# Tuning a minibinder against a Rhizobium C39 peptidase domain

The target is a Rhizobium protein containing a cysteine peptidase domain of family C39. The site combines a short helix with neighboring loops and strands, and the binder is a 74-residue helical miniprotein. All structures and binding effects here are computed, not measured.

Target sequence: MRFTHIAQSSPTGCGAACLAMIASRTLDEAASALFGGAKPQDQRTQWSHMRRGLEKLGIECRGRPKRVSSWDSIEGVALVAVSRVGENWHWVLFDAFDGLIYDPMKRSPTLQKRSRRKLVSFLSLRIAR

Starting binder: SNDLLSDDFWRYVEIQVDQAPQSVRYTVRQMRGVDKSGLSNEEKAEKIKDLLLRIGRNNQDMVDDILQAMRDEL

This is the structural model for those sequences.
């Protein structure tokens, strides 16, 4: 597996967990990349926060976020926004090379073909096979 | 049509504000309405910029990304 799975530590912590998995960092380091020194209680994020966090952690992106409706249209490694969990946007890390979804709400990665989540948008990452 | 900004630009902006409060999303709809109006390109740019700056106090990174996308378009 390309990534070590990291579960979110709070209901709003999925963005930090995704960054931690992508960049091989701790949740605290990922949250610092997103929010700076003083970490807020509400850690919900927008695409601009995620892009800035990825940049701070040295992760190169491919272009801009795009709409998406199918896992099959995503190539390589991507950060994916999926339908809300309650009031929260939800972020997952997707590895199309292995067909694995790293969902911060789960304890381990899951197969893409078993996912029933509605996809919203995605951003491809420059991470090699 | 006399649109200042492309459909691709507005699609990108809609993605950027997906997680923003309703007031921000409403302001973005107003910006797109200005772009579709019969105003001159100079008037469109001025009004769109004014609306975008109203968002900015609480959404600086998002506004900066939208401004950069406008610069790249124009």
């Amino acid at each position: 597996m390309r990534f070590t799975h990291i579960a979110q530590s709070s209901p709003t912590g999925c963005g930090a967990a995704c960054l931690a998995m992508i960049a091989s960092r701790t949740l605290d380091e990922a949250a610092s990349a997103l929010f700076g020194g003083a970490k807020p209680q509400d850690q919900r994020t927008q695409w601009s926060h995620m892009r800035r966090g990825l940049e701070k952690l040295g992760i190169e992106c491919r272009g801009r976020p795009k709409r998406v409706s199918s896992w099959d249209s995503i190539e390589g490694v991507a950060l994916v926004a999926v339908s809300r969990v309650g009031e929260n946007w939800h972020w997952v890390l997707f590895d199309a090379f292995d067909g694995l979804i790293y969902d911060p709400m789960k304890r381990s990665p899951t197969l893409q073909k078993r996912s029933r989540r509605k996809l919203v948008s995605f951003l491809s990452l420059r991470i090699a096979r | 049509s006399n649109d200042l900004l492309s459909d691709d630009f507005w699609r990108y902006v809609e993605i950027q504000v997906d997680q923003a409060p309703q007031s921000v999303r409403y302001t973005v709809r107003q910006m797109r309405g200005v772009d579709k109006s019969g105003l001159s390109n100079e008037e469109k740019a001025e009004k769109i910029k004014d609306l975008l700056l109203r968002i900015g106090r609480n959404n600086q990174d998002m506004v900066d990304d939208i401004l950069q996308a406008m610069r790249d378009e124009l």

Each step makes one or more swaps in the baseline, the best binder so far.

## Step 1: Gln19→Gly

Gln19, in the binder's first helix, rests against target Gln46, Trp89 and Trp91. True or false: this swap is predicted to favor binding?

False; it is predicted to disfavor binding. No reliable pose emerges. Glycine probably gives up useful packing against the tryptophans and may loosen the helix. The baseline stays.

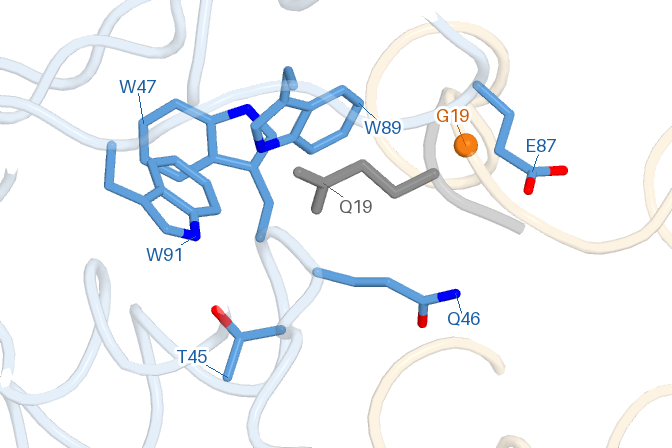
Gln19→Gly near target Gln46, Trp89 and Trp91, with the old side chain gray, the new one orange and target residues blue. Only one of the repeated predictions is pictured each time, with dashes for its possible hydrogen bonds; only those that persist from model to model count as bonds in the text.

## Step 2: Tyr12→Asn and Gln19→Thr

Tyr12, also in the first helix, lies against target Arg64 and Pro65, while Gln19 meets target Gln46, Trp89 and Trp91. What do these swaps do to predicted affinity?

They lower it, and the binder's placement becomes uncertain. Both new side chains are shorter and may fail to reach their partners, though their effects cannot be separated here.

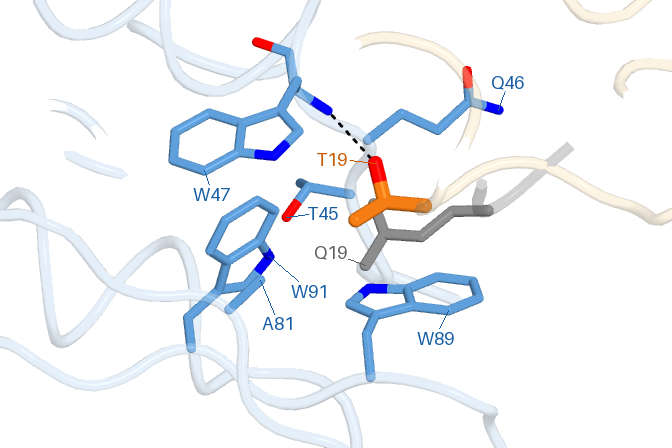
Gln19→Thr beside target Gln46, Trp89 and Trp91.

## Step 3: Tyr12→Asn and Asn58→Asp

Tyr12 covers target Arg64 and Pro65; Asn58, in the binder's second helix, has no consistent partner. Is this variant worth pursuing for binding?

No, it is predicted to bind far worse, without a dependable pose. Losing the aromatic ring is a plausible cause, but the added charge could also contribute.

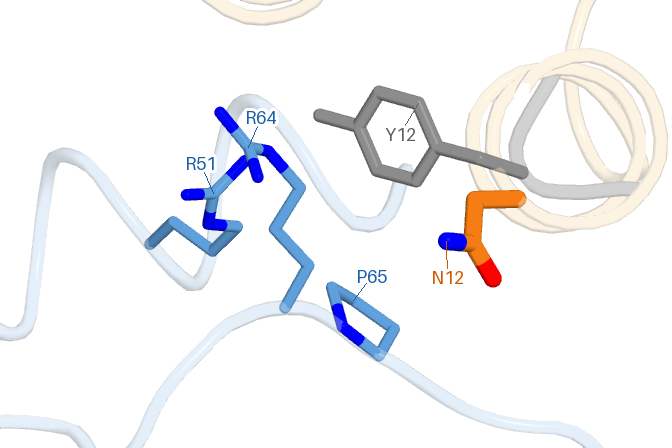
Tyr12→Asn beside target Arg51, Arg64 and Pro65.

## Step 4: Ile15→Ala and Asn59→Gln

Ile15, in the first helix, sits against the target loop of Pro65, Lys66 and Arg67. Asn59, in the second, grazes target Gln46. Do these swaps improve predicted recognition?

No, it worsens greatly, and the complex is poorly defined. Alanine would leave much of the loop uncovered, although the longer glutamine may share the blame.

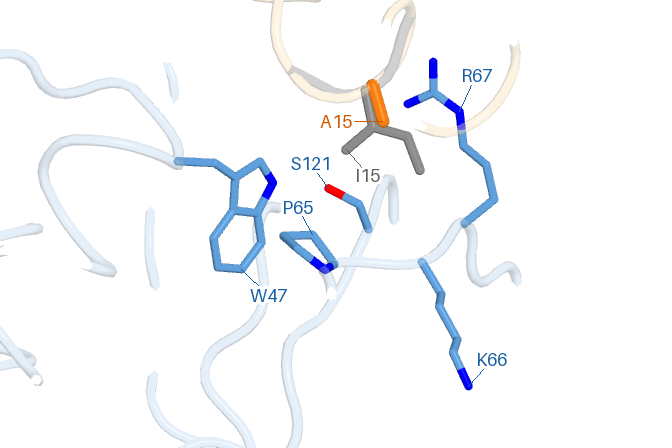
Ile15→Ala, overlaid on the earlier pose, near target Pro65, Lys66 and Arg67.

## Step 5: Asn59→Phe

Asn59 makes only glancing contact with target Gln46. Would this variant be expected to bind less well than the baseline?

Yes, far less well, with no trustworthy placement. So faint an original contact does not explain the loss. Perhaps a bulky ring crowds this polar spot or disturbs the binder's fold.

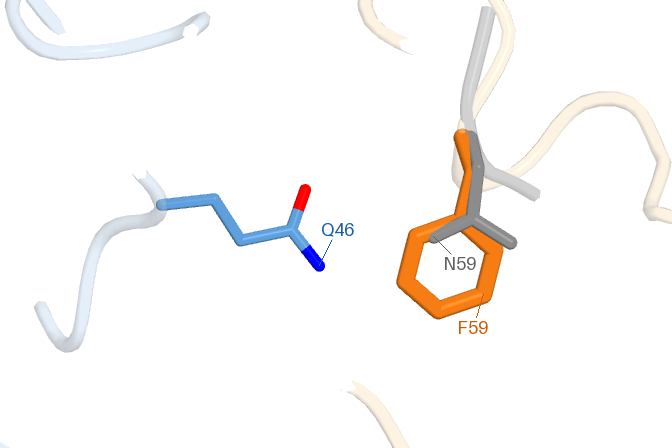
Asn59→Phe, overlaid on the earlier pose, near target Gln46.

## Step 6: Ile15→Leu, Asp18→Gly and Asp61→Ser

Ile15 contacts target Pro65, Lys66 and Arg67. Asp18, a turn along, forms a salt bridge with target Arg67 and touches Trp89. Asp61, in the second helix, packs, hydrogen-bonds and pairs its charge with target Arg52. True or false: these swaps are predicted to favor binding?

False; they are predicted to disfavor it strongly, and the pose is unresolved. Removing acids that face arginines is probably costly, but leucine's different shape may matter too.

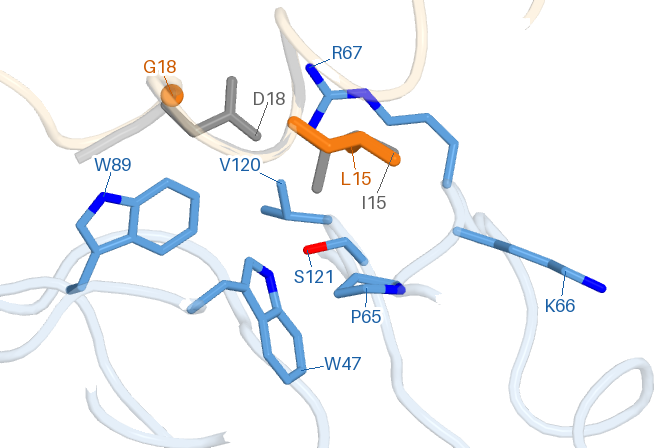
Ile15→Leu and Asp18→Gly, overlaid on the earlier pose, near target Pro65, Lys66, Arg67 and Trp89.

## Step 7: Asp18→Glu and Ala69→Trp

Asp18 pairs with target Arg67 and touches Trp89, while Ala69, in the second helix, just brushes target Arg64. What happens to predicted affinity?

It falls sharply, and no clear binding mode remains. Glutamate keeps the charge but extends it, and tryptophan adds considerable bulk. Either could spoil the fit.

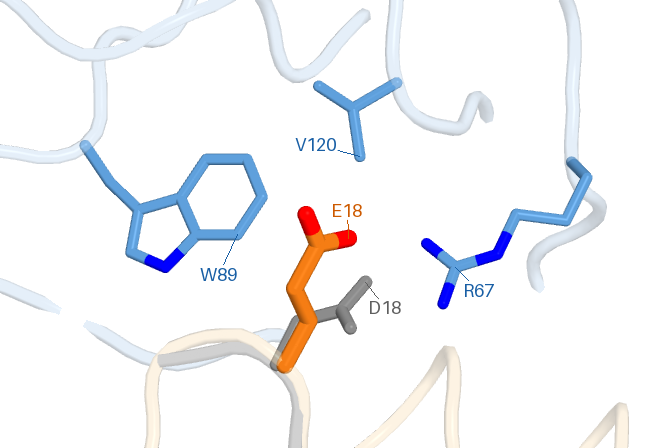
Asp18→Glu, overlaid on the earlier pose, near target Arg67 and Trp89.

## Step 8: Glu14→His and Ile15→Pro

Glu14 skims target Arg67, and Ile15 lies along target Pro65, Lys66 and Arg67. Does this variant merit pursuing for binding?

No, it is predicted to bind much worse and cannot be placed reliably. Proline lacks the backbone hydrogen a helix needs and may distort it, while histidine removes a negative charge near a basic loop.

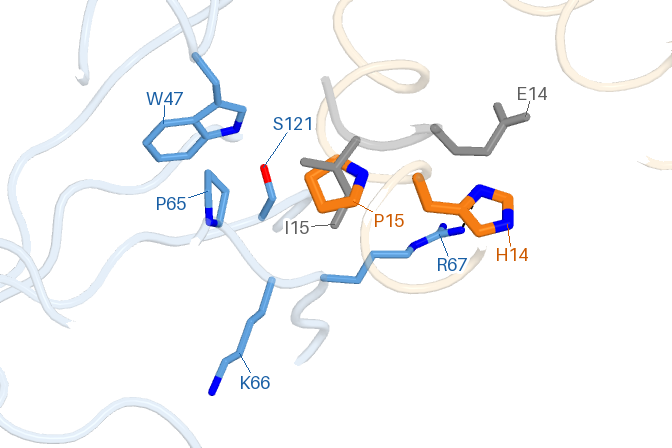
Ile15→Pro and Glu14→His near target Pro65, Lys66 and Arg67.

## Step 9: Tyr12→Asn

Tyr12's ring rests on target Arg64 and Pro65. Does this swap alone confer better predicted recognition?

No, recognition is predicted to be far worse, with the pose in doubt. This swap could therefore account for the losses in steps 2 and 3. A broad ring probably covers proline and the flat arginine side chain in a way that small, polar asparagine cannot.

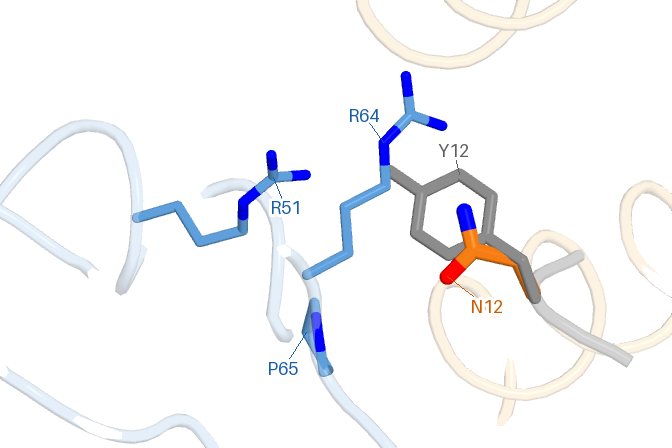
Tyr12→Asn next to target Arg51, Arg64 and Pro65.

## Step 10: Asp8→Glu and Arg11→Glu

Neither first-helix residue has a lasting contact with the target. Is this variant predicted to bind less well than the baseline?

No, it is predicted to bind better, and it becomes the baseline. Glu11 now lies against target Arg67, while Glu8 has no regular partner. Binder Gln16 and Asp65 lose their hydrogen bonds to target Ser48. Reversing a positive charge beside a basic loop plausibly helps, though neither swap is tested alone.

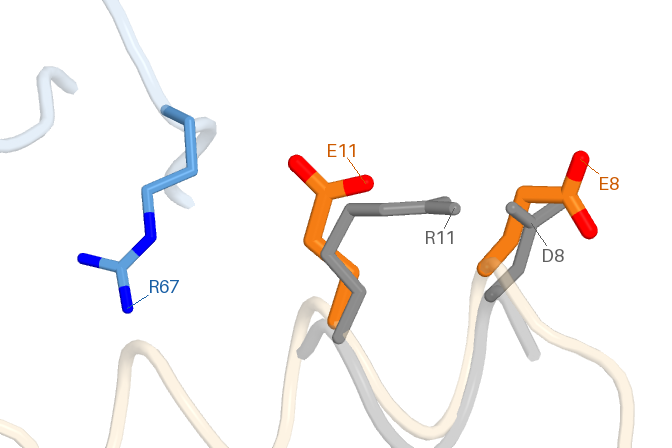
Arg11→Glu and Asp8→Glu, shown with target Arg67.

## Step 11: Ile15→Tyr, Asp18→Glu and Asp65→Gly

Ile15 meets target Pro65, Lys66 and Arg67, and Asp18 meets target Arg67 and Trp89. Asp65, in the second helix, forms a salt bridge with target Arg52. True or false: these swaps should favor binding in the model?

False; predicted binding is far weaker, and no convincing pose appears. Crowding by tyrosine, a displaced charge at position 18 and the loss of Asp65's acid are all possible causes.

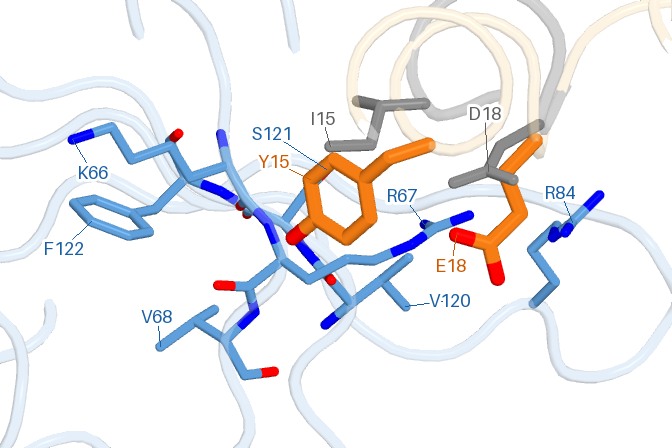
Ile15→Tyr and Asp18→Glu, overlaid on the earlier pose, near target Lys66, Arg67 and Ser121.

## Step 12: Ile15→Arg and Asp18→Glu

Ile15 nestles against target Pro65, Lys66 and Arg67, and Asp18 pairs with that arginine and touches target Trp89. How does predicted affinity respond?

It drops steeply, leaving the binder's position unsettled. Arginine would bring positive charge to an already positive loop. Still, every variant carrying Glu18 fares badly, so that swap is also suspect.

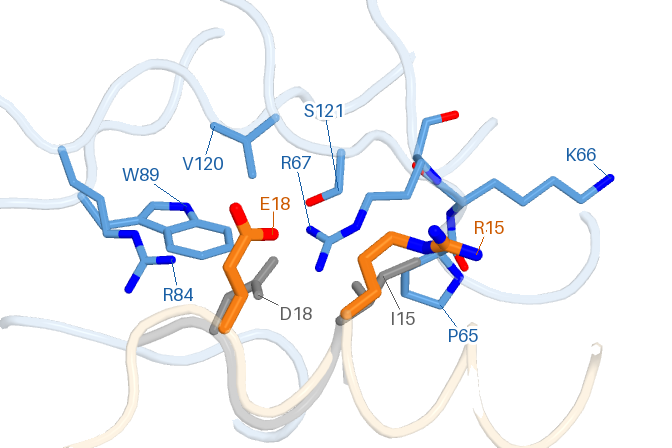
Ile15→Arg and Asp18→Glu, overlaid on the earlier pose, near target Lys66, Arg67 and Trp89.

## Step 13: Gln68→Glu

Gln68, in the second helix, has no persistent target partner. Is this variant worth pursuing for binding?

Yes, it is predicted to bind better and is the new baseline. Glu68 forms a salt bridge with target Arg51, and binder Ile15 gains contact with target Trp47. The swap adds charge with little change in size, so attraction to the target's basic helix is the likely reason.

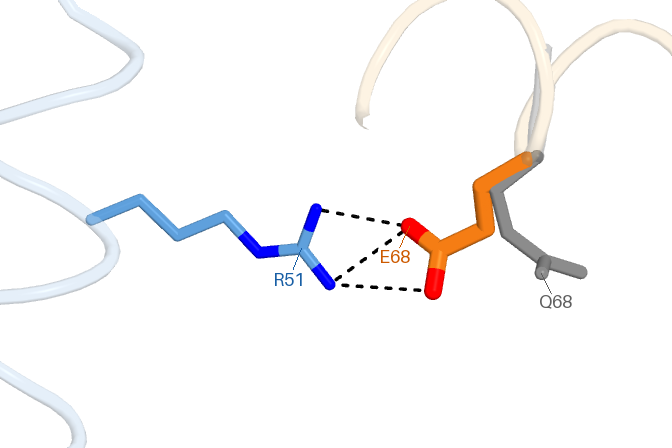
Gln68→Glu beside target Arg51.

## Step 14: Pro21→Gln, Thr27→Ile and Gln30→Lys

None of these first-helix residues engages the target consistently. Do the swaps improve predicted recognition?

Yes, it improves, and all three enter the baseline. Lys30 lies against target Asp42 and forms a salt bridge with it; Gln21 and Ile27 have no steady partners.

The pose also shifts. Glu11 hydrogen-bonds to the backbone of target Arg67, Tyr12 reaches target Trp47, and Ile15 trades target Trp47 and Pro65 for Ser121. Asp61 stops packing against target Arg52 but keeps their salt bridge. The new charge pair may help, as may removing a helical proline, but no swap can be credited alone.

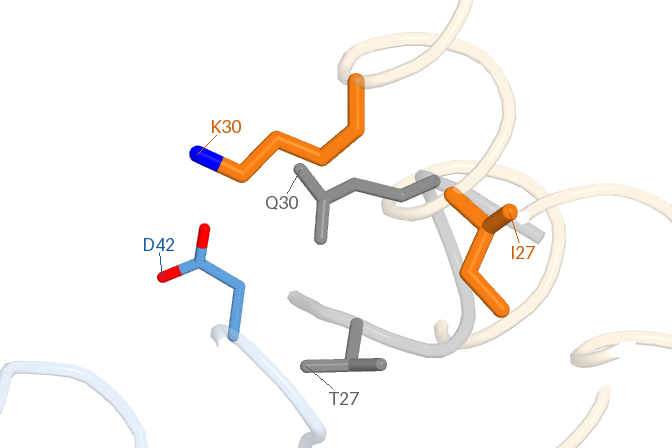
Gln30→Lys and Thr27→Ile with target Asp42, the old binder overlaid on the new pose.

## Step 15: Arg54→Gln

Arg54, in the second helix, hydrogen-bonds to the backbone of target Gln41 and Asp42 and leans on Gln43. Would this variant be expected to bind less well than the baseline?

Yes, less well. Gln54 still touches target Gln43, but the backbone bonds vanish. Binder Asn58 gains packing and a hydrogen bond with target His49, apparently too little to compensate. Arginine's reach and hydrogen-bond donors seem to suit this loop.

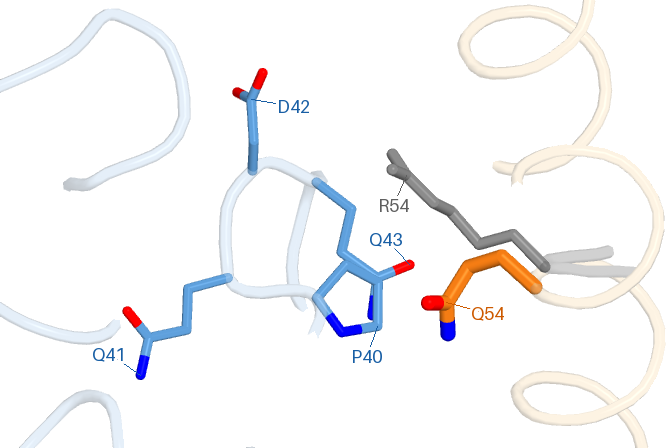
Arg54→Gln beside target Pro40, Gln41, Asp42 and Gln43.

## Step 16: Ala20→Asp and Ala69→Gly

Ala20, in the first helix, lightly touches target Gln46, and Ala69 sits against target Arg64. True or false: these swaps are predicted to favor binding?

False; they are predicted to disfavor it heavily, and the arrangement becomes uncertain. Aspartate may force a charge into a tight space, while glycine removes packing. Both also support helices less well than alanine.

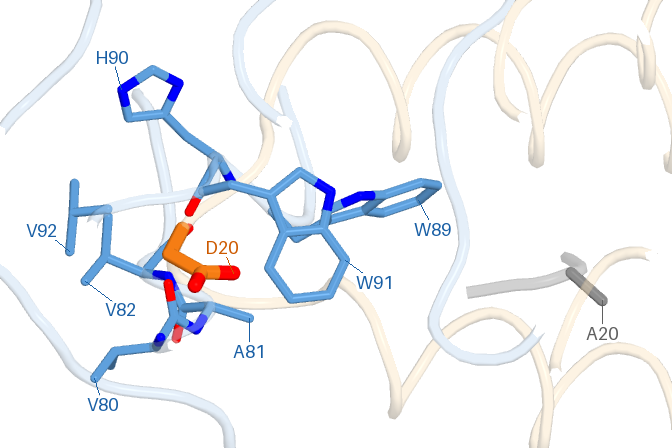
Ala20→Asp, overlaid on the earlier pose, with target Trp89, His90 and Trp91.

## Step 17: Asn58→Asp

In this baseline, Asn58 hydrogen-bonds to target Gln43. What does the swap do to predicted affinity?

It leaves it about unchanged, so the baseline stays. Asp58 rests against target His49 instead, and binder Arg54 gains a hydrogen bond to the backbone of target Arg44. Meanwhile, binder Ser23 loses its hydrogen bond to target Gln46, and Tyr26 and Lys30 lose packing against target Thr12 and Asp42, respectively. The gains and losses appear to cancel.

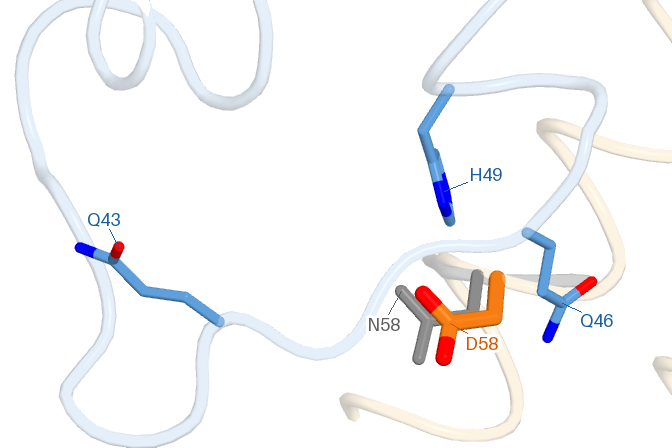
Asn58→Asp among target Gln43, Gln46 and His49.

## The resulting design

The best design comes from step 14 and carries Asp8→Glu, Arg11→Glu, Pro21→Gln, Thr27→Ile, Gln30→Lys and Gln68→Glu. It is predicted to bind far better than the starting binder, with a confidently modelled interface.

Final binder: SNDLLSDEFWEYVEIQVDQAQQSVRYIVRKMRGVDKSGLSNEEKAEKIKDLLLRIGRNNQDMVDDILEAMRDEL

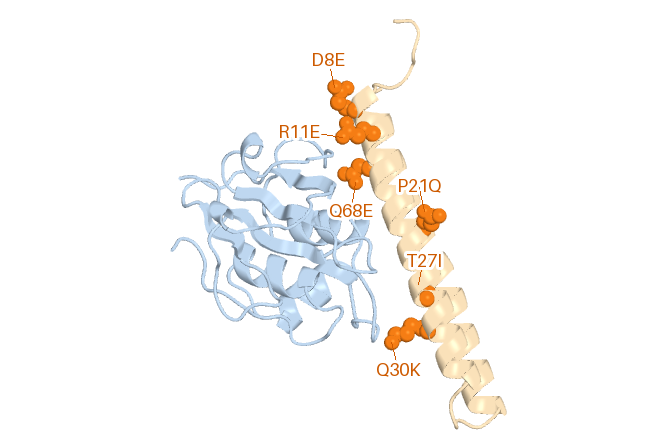
The final complex, with the target pale blue, the binder pale orange and side chains that differ from the start as orange spheres.

## What this target wants

The predictions favor a first helix that packs closely: aromatic Tyr12 against target Trp47, Arg64 and Pro65, and long, polar Gln19 against target Gln46, Trp47 and Trp89. Ile15 supplies a branched hydrophobic group against target Lys66, Arg67 and Ser121. Every variant replacing it fares badly, though always with other swaps. Binder Gln22, Ser23 and Tyr26 extend this face, but their roles are untested.

The predictions also favor charges matched to each patch. Binder Glu11 and Asp18 face target Arg67, while Asp61 and Asp65 pair with target Arg52 and Arg51, respectively. Glu68 helps when introduced, but in the final pose it has no salt bridge and lies near the like-charged target Glu55. The target loop around Asp42 suits positive side chains, namely binder Lys30 and Arg54. Position 58 accepts asparagine or aspartate.

The changes to avoid, as modelled, are asparagine at binder position 12, glycine at 19, glutamine at 54 and phenylalanine at 59. Combined swaps also advise caution about lengthening Asp18, replacing Ala20 or Ala69, and putting glycine or proline into the contacting helices.